Nanobody design against Kluyveromyces lactis ubiquitin-related modifier 1

Target sequence: MVRVIIEFLGGLDVIVKKQRQYKVDVQLDGKDEINVGDLIQWIVDNLIEHEGDVNVFLENDSIRPGILTLINDTDWELEGEKEYVLEDGDVVSFTSTLHGG

Starting nanobody (VHH): QLQLVESGGGLVQPGGSLRLSCEASGSISGIIGEAWYRQAPGKQRELVAWIKTDGSAKYADSVKGRFTISRDNAKNTVYLQMNSLRPEDTAIYYCAALTRAYDDYDIHWGKGTPVTVSS

In silico complex, binder last:
Amino acid sequence: MVRVIIEFLGGLDVIVKKQRQYKVDVQLDGKDEINVGDLIQWIVDNLIEHEGDVNVFLENDSIRPGILTLINDTDWELEGEKEYVLEDGDVVSFTSTLHGG
Amino acid sequence: QLQLVESGGGLVQPGGSLRLSCEASGSISGIIGEAWYRQAPGKQRELVAWIKTDGSAKYADSVKGRFTISRDNAKNTVYLQMNSLRPEDTAIYYCAALTRAYDDYDIHWGKGTPVTVSS
């Protein structure tokens, strides 16, 4: 089990019940360590309400290219992406890179 | 508006060094991180180095030990020191800044500065 903060920004909150932040305890059967890949699947299974909205979040079983993914304000590309092992208090942010002035 | 201007690119021989500069101007107060990306012809843009406002830095594996990102806060300038350059480092190098205001992140891009490593 790991306690994390998940953020859905840049309008992405609409696919997760219009809630921008989730403070959650994540536990998966048989796993002592939860990585970001596990968290993404947990989000699909637990937070995305409508099956058709998964395509707003994922493309080809990976985060859609227009979504910036940050782990504690650092681009996940430098933290190991899906393989980063989450720690209690980590903040994982998903944001569309579209910006209105 | 936030503007990013890169400089320092050019032609260099393998094993050589270059220092890239990225000067930020305009609405800089929202910047929470800055980075260098690169894009070789026919390839996707890739993250090279990232620096946070507290000065901590991280690097792509392909450049670790050869490249150093740094920031001069007095000049609002981020540098990329590139040593032991290889032909594979040939690319257009882009400065990027990540900003956050309220619940919005945004990435701002410079125009790019070309680097060619060739004999």
């Amino acid at each position: 089990m790991v306690r994390v903060i998940i953020e859905f920004l840049g309008g992405l909150d609409v696919i997760v019940k219009k809630q921008r932040q989730y403070k959650v305890d994540v536990q998966l059967d048989g796993k002592d360590e939860i990585n970001v890949g596990d968290l993404i699947q947990w989000i699909v299974d637990n937070l995305i309400e409508h099956e058709g909205d998964v395509n707003v979040f994922l493309e080809n079983d990976s985060i859609r290219p227009g979504i910036l993914t940050l782990i504690n304000d650092t681009d996940w590309e430098l933290e190991g992406e899906k393989e980063y092992v989450l720690e209690d208090g980590d903040v994982v942010s998903f944001t569309s890179t579209l910006h209105g002035g | 508006q936030l503007q990013l201007v890169e400089s320092g690119g050019g032609l260099v021989q393998p094993g050589g060094s270059l220092r890239l500069s990225c000067e930020a101007s305009g609405s800089i107060s929202g910047i929470i991180g800055e980075a260098w990306y690169r894009q070789a012809p026919g390839k996707q843009r890739e993250l090279v180095a990232w620096i946070k406002t507290d000065g901590s830095a991280k690097y792509a594996d392909s450049v670790k030990g050869r490249f150093t990102i740094s920031r001069d806060n007095a000049k609002n300038t981020v540098y990329l020191q590139m040593n032991s350059l290889r032909p594979e480092d040939t690319a257009i190098y882009y400065c990027a800044a990540l900003t956050r205001a309220y619940d919005d992140y945004d990435i701002h891009w410079g125009k790019g500065t070309p680097v060619t490593v060739s004999s």

The site on the target spans strand residues E7, L9, L68, L70, S93 and T95, loop residues G10, R20, N72 to D75, H99 and G101, and helical residues E77 to E79. It mixes leucines with polar side chains, many of them acidic. Numbering is sequential along each chain and follows no antibody scheme.

All structures and effects on binding here are computed estimates, untested by experiment. Each candidate makes changes to the baseline, the best binder so far, and replaces it only if predicted to be better. The first baseline is the starting nanobody, which cannot be placed reliably on the target.

Candidate 1. The changes are W50->E and K52->H in the binder's CDR2, with D103->Y and Y105->S in CDR3. What the old residues touch is unknown. The predicted interface is likely worse than that of the baseline. No dependable pose emerges, so contacts cannot explain the decline.

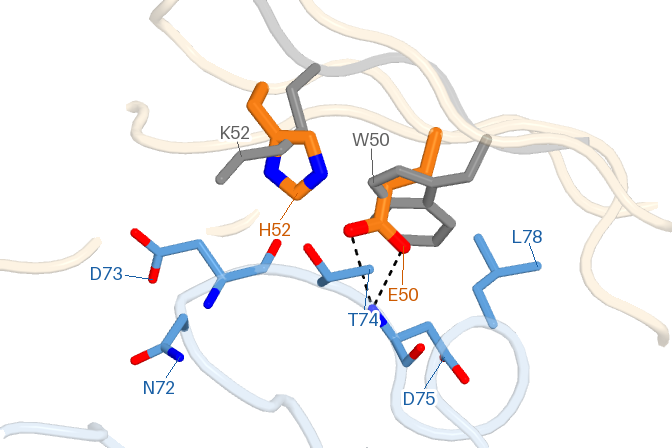
W50->E and K52->H near target N72 to D75 and L78, with old side chains gray, new ones orange and target residues blue. The close-ups each come from a single predicted structure, whose polar contacts are dashed; the text follows the consensus of the predictions, so the two can differ.

Candidate 2. K58->I swaps a CDR2 lysine with no known partner for a branched hydrocarbon. Modeling suggests that the binder loses a little affinity. Its placement stays uncertain, leaving open whether charge or shape is responsible.

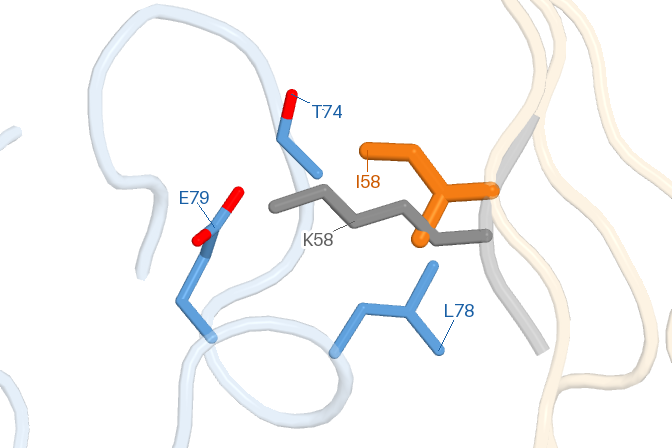
K58->I with target T74, L78 and E79.

Candidate 3. L98->N, R100->Y, D103->W and D106->S remove three charges from the unplaced CDR3 and add two aromatic side chains. The predicted outcome is a less stable complex. There is still no reliable pose, and no single change can be blamed.

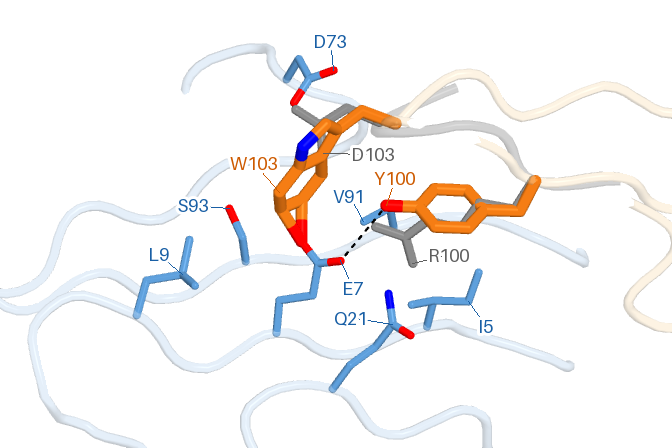
D103->W and R100->Y near target E7, L9, Q21 and D73, with the old binder laid onto the new pose.

Candidate 4. R100->K keeps a positive charge in CDR3, while Y105->T trades a ring for a small hydroxyl-bearing side chain. Neither old residue has assignable contacts. The modeled interface is likely about equal to that of the baseline. The binding mode remains unresolved, and neither change is kept.

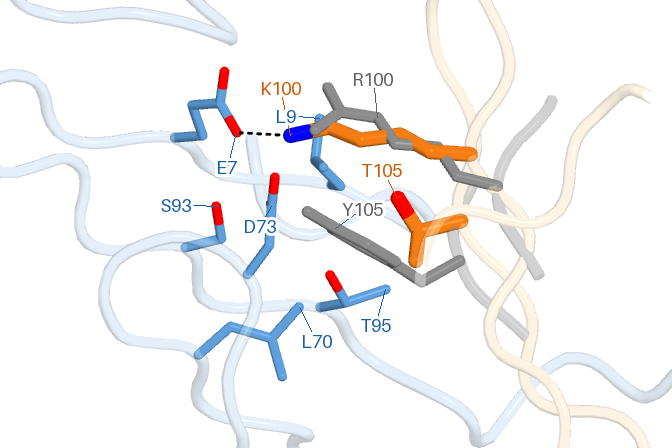
Y105->T and R100->K with target E7, L9, L70 and D73.

Candidate 5. I32->H makes a CDR1 position more polar, and D103->E lengthens a CDR3 acid, both without known partners. Modeling suggests that the binder roughly retains its affinity. It finds no clear orientation, and the baseline stands.

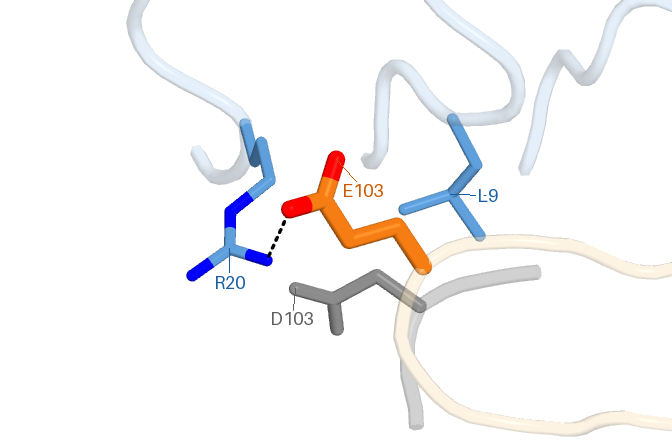
D103->E with target L9 and R20.

Candidate 6. W50->H and K52->Q in CDR2 accompany L98->W and D106->S in CDR3, all at positions with undetermined contacts. Together they are predicted to destabilize the complex. Bulk shifts between the loops and two charges disappear, but without a trustworthy pose the cause is unclear.

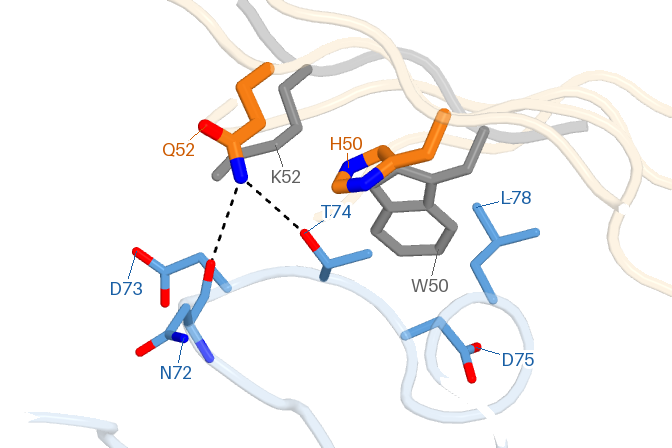
W50->H and K52->Q with target N72 to D75 and L78.

Candidate 7. K52->R, K58->W, L98->I and R100->H replace three basic residues and a leucine across CDR2 and CDR3, none with an established partner. The computed interface is likely worse than that of the baseline. The modeled placement is too uncertain to say why.

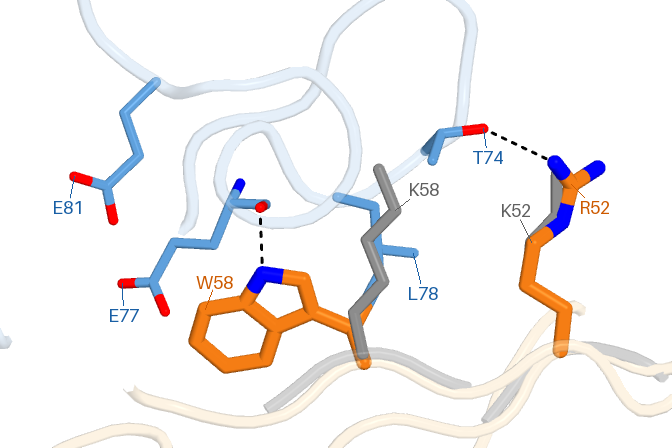
K58->W and K52->R near target T74, E77, L78 and E81, with the old binder laid onto the new pose.

Candidate 8. R100->I, D103->F, Y105->S and D106->H strip much of the charge from CDR3, whose contacts are undefined. Modeling suggests that the binder loses affinity. As in candidate 3, a less charged loop yields no settled pose from which to read a reason.

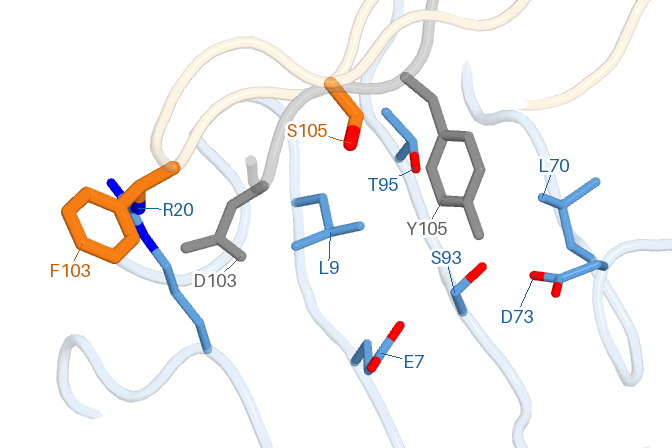
Y105->S and D103->F with target E7, L9, R20 and D73.

Candidate 9. K58->F puts an aromatic ring in place of the CDR2 lysine, which has no assigned contact. The change is predicted to leave the complex about as stable as before, and it is not kept. The pose stays uncertain. Taken with candidate 2, this suggests that the charge at position 58 matters little in the starting nanobody.

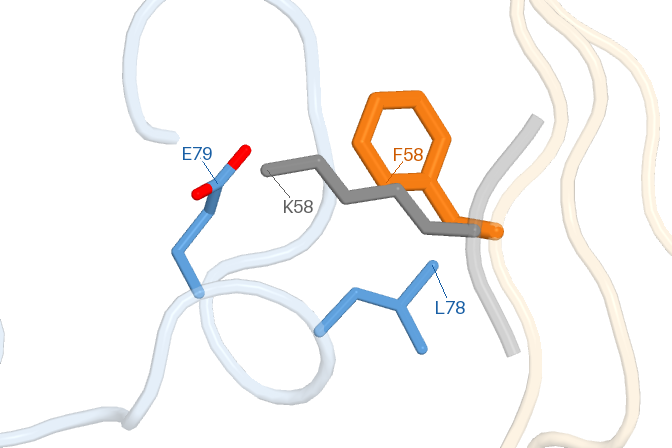
K58->F with target L78 and E79.

Candidate 10. W50->I and K58->I put isoleucines in CDR2, while D103->Y and D104->N neutralize two CDR3 acids. The old contacts are unknown. The predicted interface is likely poorer than that of the baseline. No credible arrangement of the two proteins appears to account for it.

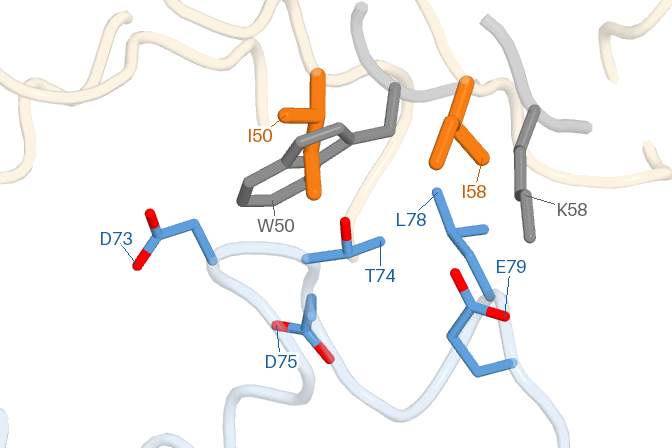
W50->I and K58->I with target D73 to D75, L78 and E79.

Candidate 11. K52->R and K58->H replace two CDR2 lysines whose partners are undetermined. Modeling suggests that affinity for the target falls. The binder is again poorly placed, and the two effects cannot be separated.

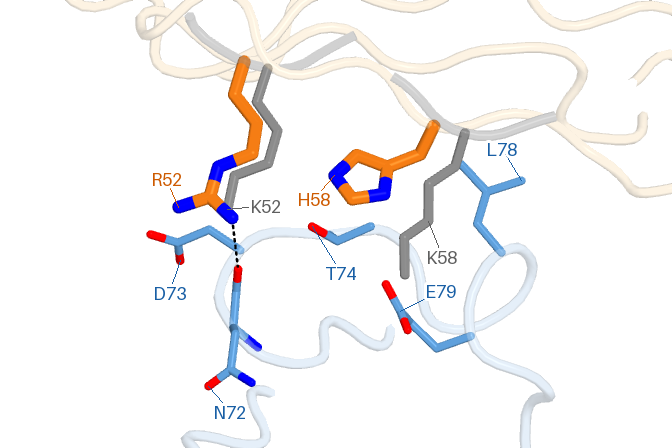
K58->H and K52->R with target N72 to T74, L78 and E79.

Candidate 12. Y105->K replaces a CDR3 tyrosine that has no defined contacts with a long, positively charged side chain. The predicted outcome is a more stable complex, and this becomes the baseline. The binder now takes a definite pose, in which K105 forms salt bridges with target E7 and D73. A flexible cation can pair with both acids as tyrosine cannot, which probably anchors the loop.

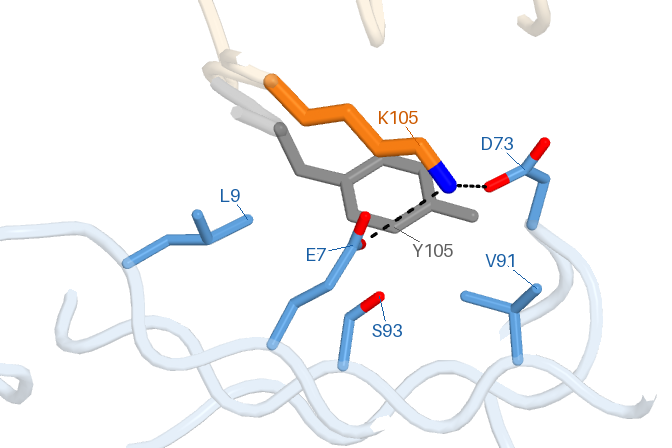
Y105->K near target E7, L9, D73 and S93, with the old binder laid onto the new pose.

Candidate 13. The changes are K52->R and K58->H in CDR2, with A101->R and K105->Y in CDR3. In the baseline, K52 hydrogen-bonds to the backbone of target N72, and K58 lies against target L78 and pairs with E79. Binder A101 has no steady contact, while K105 bridges target E7 and D73. The predicted interface is likely far worse than that of the baseline. The defined pose is lost. Undoing the lysine at 105 is a probable cause, although the same CDR2 pair also fares badly in candidate 11.

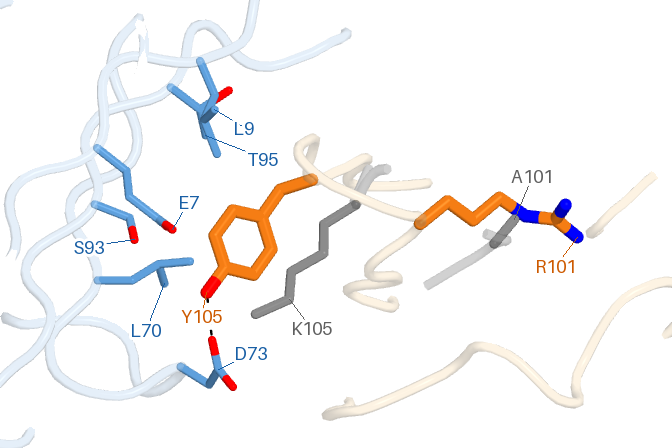
K105->Y and A101->R near target E7, L9, L70 and D73, with the old binder laid onto the new pose.

Candidate 14. I28->T alters a CDR1 residue with no lasting target contact, and I107->L alters a CDR3 residue that rests on target L68. Modeling suggests that the binder gains affinity, and both changes carry forward. T28 likewise has no lasting contact, and L107 still meets target L68. Leucine's different branching may fit that hydrophobic spot better, but the unchanged contacts do not explain the gain or show which change supplies it.

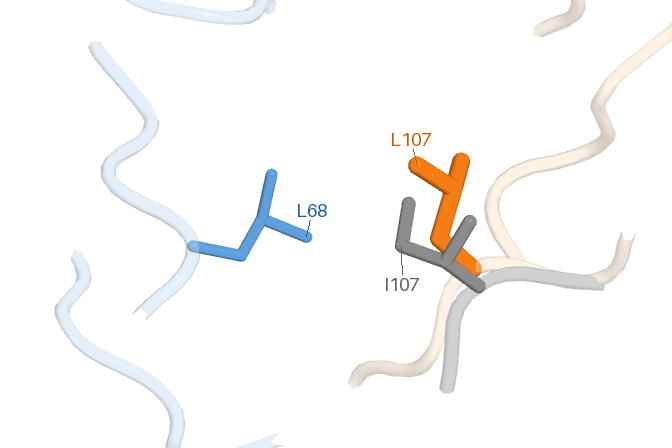
I107->L beside target L68, with the old binder laid onto the new pose.

Candidate 15. E34->M in CDR1 joins T99->R, A101->P and D106->E in CDR3. None of the old residues touches the target consistently. The set is predicted to destabilize the complex and is dropped. Yet contacts are added: E106 meets target T97, binder H108 meets target G100, and binder W109 lies against target H99 and hydrogen-bonds to the backbone of target L98. M34, R99 and P101 find no steady partner. The contacts do not explain the loss, though proline or the bulky arginine might strain CDR3.

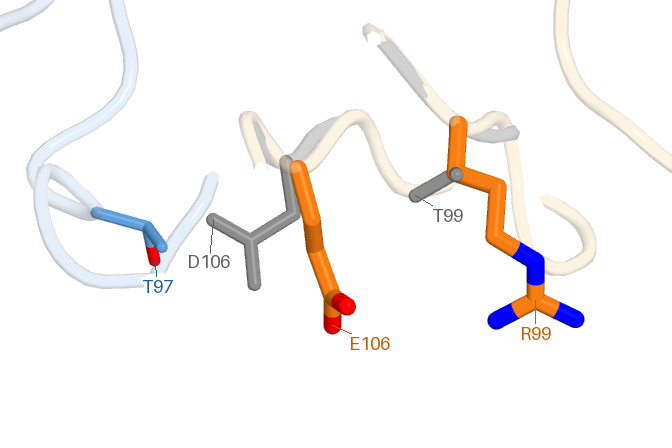
D106->E and T99->R with target T97.

Candidate 16. G33->A and E34->M in CDR1 come with T53->S in CDR2 and D106->E in CDR3, again at positions lacking steady contacts. The predicted interface is likely far better than that of the baseline, and all four changes carry forward. E106 lies against target H99 and hydrogen-bonds to it, while A33 grazes target D73. M34 and S53 make no persistent contact. Elsewhere, binder W50 gains packing against target L70, and binder K52 against target D73. Glutamate's extra reach may help, as may removing an acid from a binder that faces an acidic site. However, E34->M and D106->E also occur in candidate 15, so any benefit from them depends on the accompanying changes or can be outweighed by them.

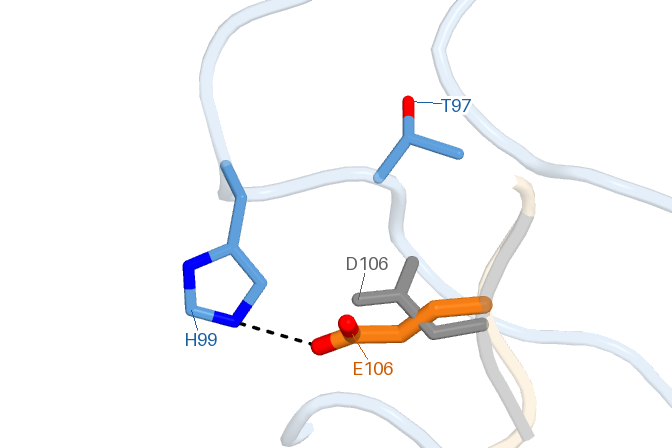
D106->E with target T97 and H99.

Candidate 17. K105->T shortens and neutralizes a CDR3 side chain. The lysine forms salt bridges with target E7 and D73, lies along L9 and L70, and hydrogen-bonds to S93 and, through its own backbone, to T95. Modeling suggests that the binder loses affinity, so the lysine stays. T105 only rests against target T95, and binder D103 and D104 lose their hydrogen bonds to target R20 and G10. Binder R100 picks up a salt bridge with target D73 without making up the difference. Threonine apparently lacks both the charge to pair with the acids and the length to cover the leucines.

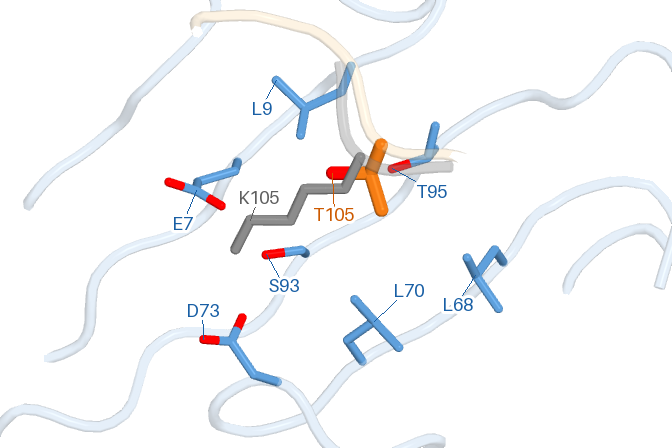
K105->T with target E7, L9, L70, D73, S93 and T95.

Candidate 18. W50->H, K58->V and Y59->T in CDR2 accompany R100->Y in CDR3. W50 covers target L70, D73, T74 and D75 and hydrogen-bonds to the D73 backbone. K58 touches target L78 and pairs with E79, Y59 brushes target L78, and R100 has no regular partner. The predicted outcome is a much less stable complex. H50 keeps the hydrogen bond but packs only against target T74, and V58 keeps target L78 but loses the salt bridge. T59 and Y100 behave much like the residues they replace. Binder I32 also loses its packing against target D73, and binder D103 its bond to target R20. The smaller ring and missing charge pair are plausible causes, though neither is tested alone here.

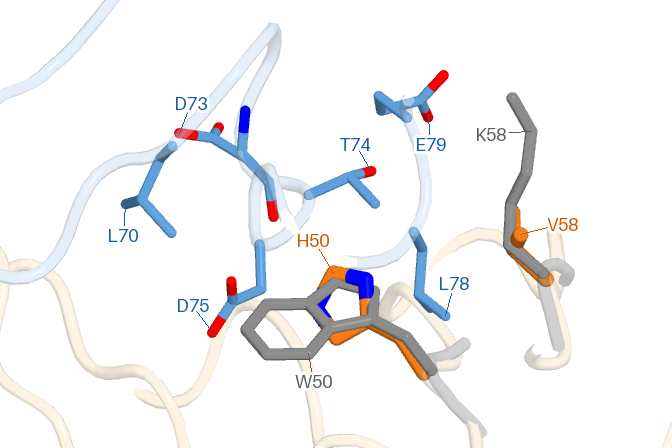
W50->H and K58->V with target L70, D73 to D75, L78 and E79.

The best design overall is candidate 16, which carries I28->T, G33->A, E34->M, T53->S, Y105->K, D106->E and I107->L. Its interface is modeled with confidence, and it is predicted to bind far better than the starting nanobody.

Final sequence: QLQLVESGGGLVQPGGSLRLSCEASGSTSGIIAMAWYRQAPGKQRELVAWIKSDGSAKYADSVKGRFTISRDNAKNTVYLQMNSLRPEDTAIYYCAALTRAYDDKELHWGKGTPVTVSS

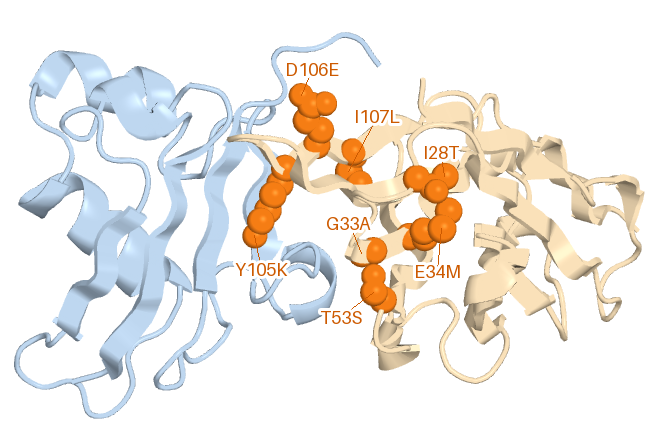
The whole final complex, with the target pale blue, the binder pale orange and side chains that differ from the start as orange spheres.

Against this target, the predictions most clearly favor a long, positive side chain at binder position 105. Lysine there pairs with target E7 and D73 and packs against L9 and L70. Around it, the favored CDR3 has D103 and D104 hydrogen-bonded to target R20 and G10, a glutamate at 106 reaching target H99, and leucines at 98 and 107 against target L70 and L68. E106 and L107 arrive alongside other changes, so their individual worth is uncertain.

Along the target's stretch from N72 to E79, the predictions favor a large aromatic at binder position 50 over target L70 and D73 to D75, a hydrogen-bond donor at 52 for the target N72 backbone, and a long cation at 58 for target L78 and E79. Support for these comes from the modeled contacts and from grouped changes. Binder I32 adds packing against target D73. The framework takes part too: Y37 hydrogen-bonds to target D75, L47 lies against target D75, E77 and L78, and W109 meets target G101.

The predictions disfavor tyrosine or threonine in place of binder K105, and sets of changes that shrink W50, replace K52 or strip several charges from CDR3. Extra contacts alone do not guarantee a better predicted complex.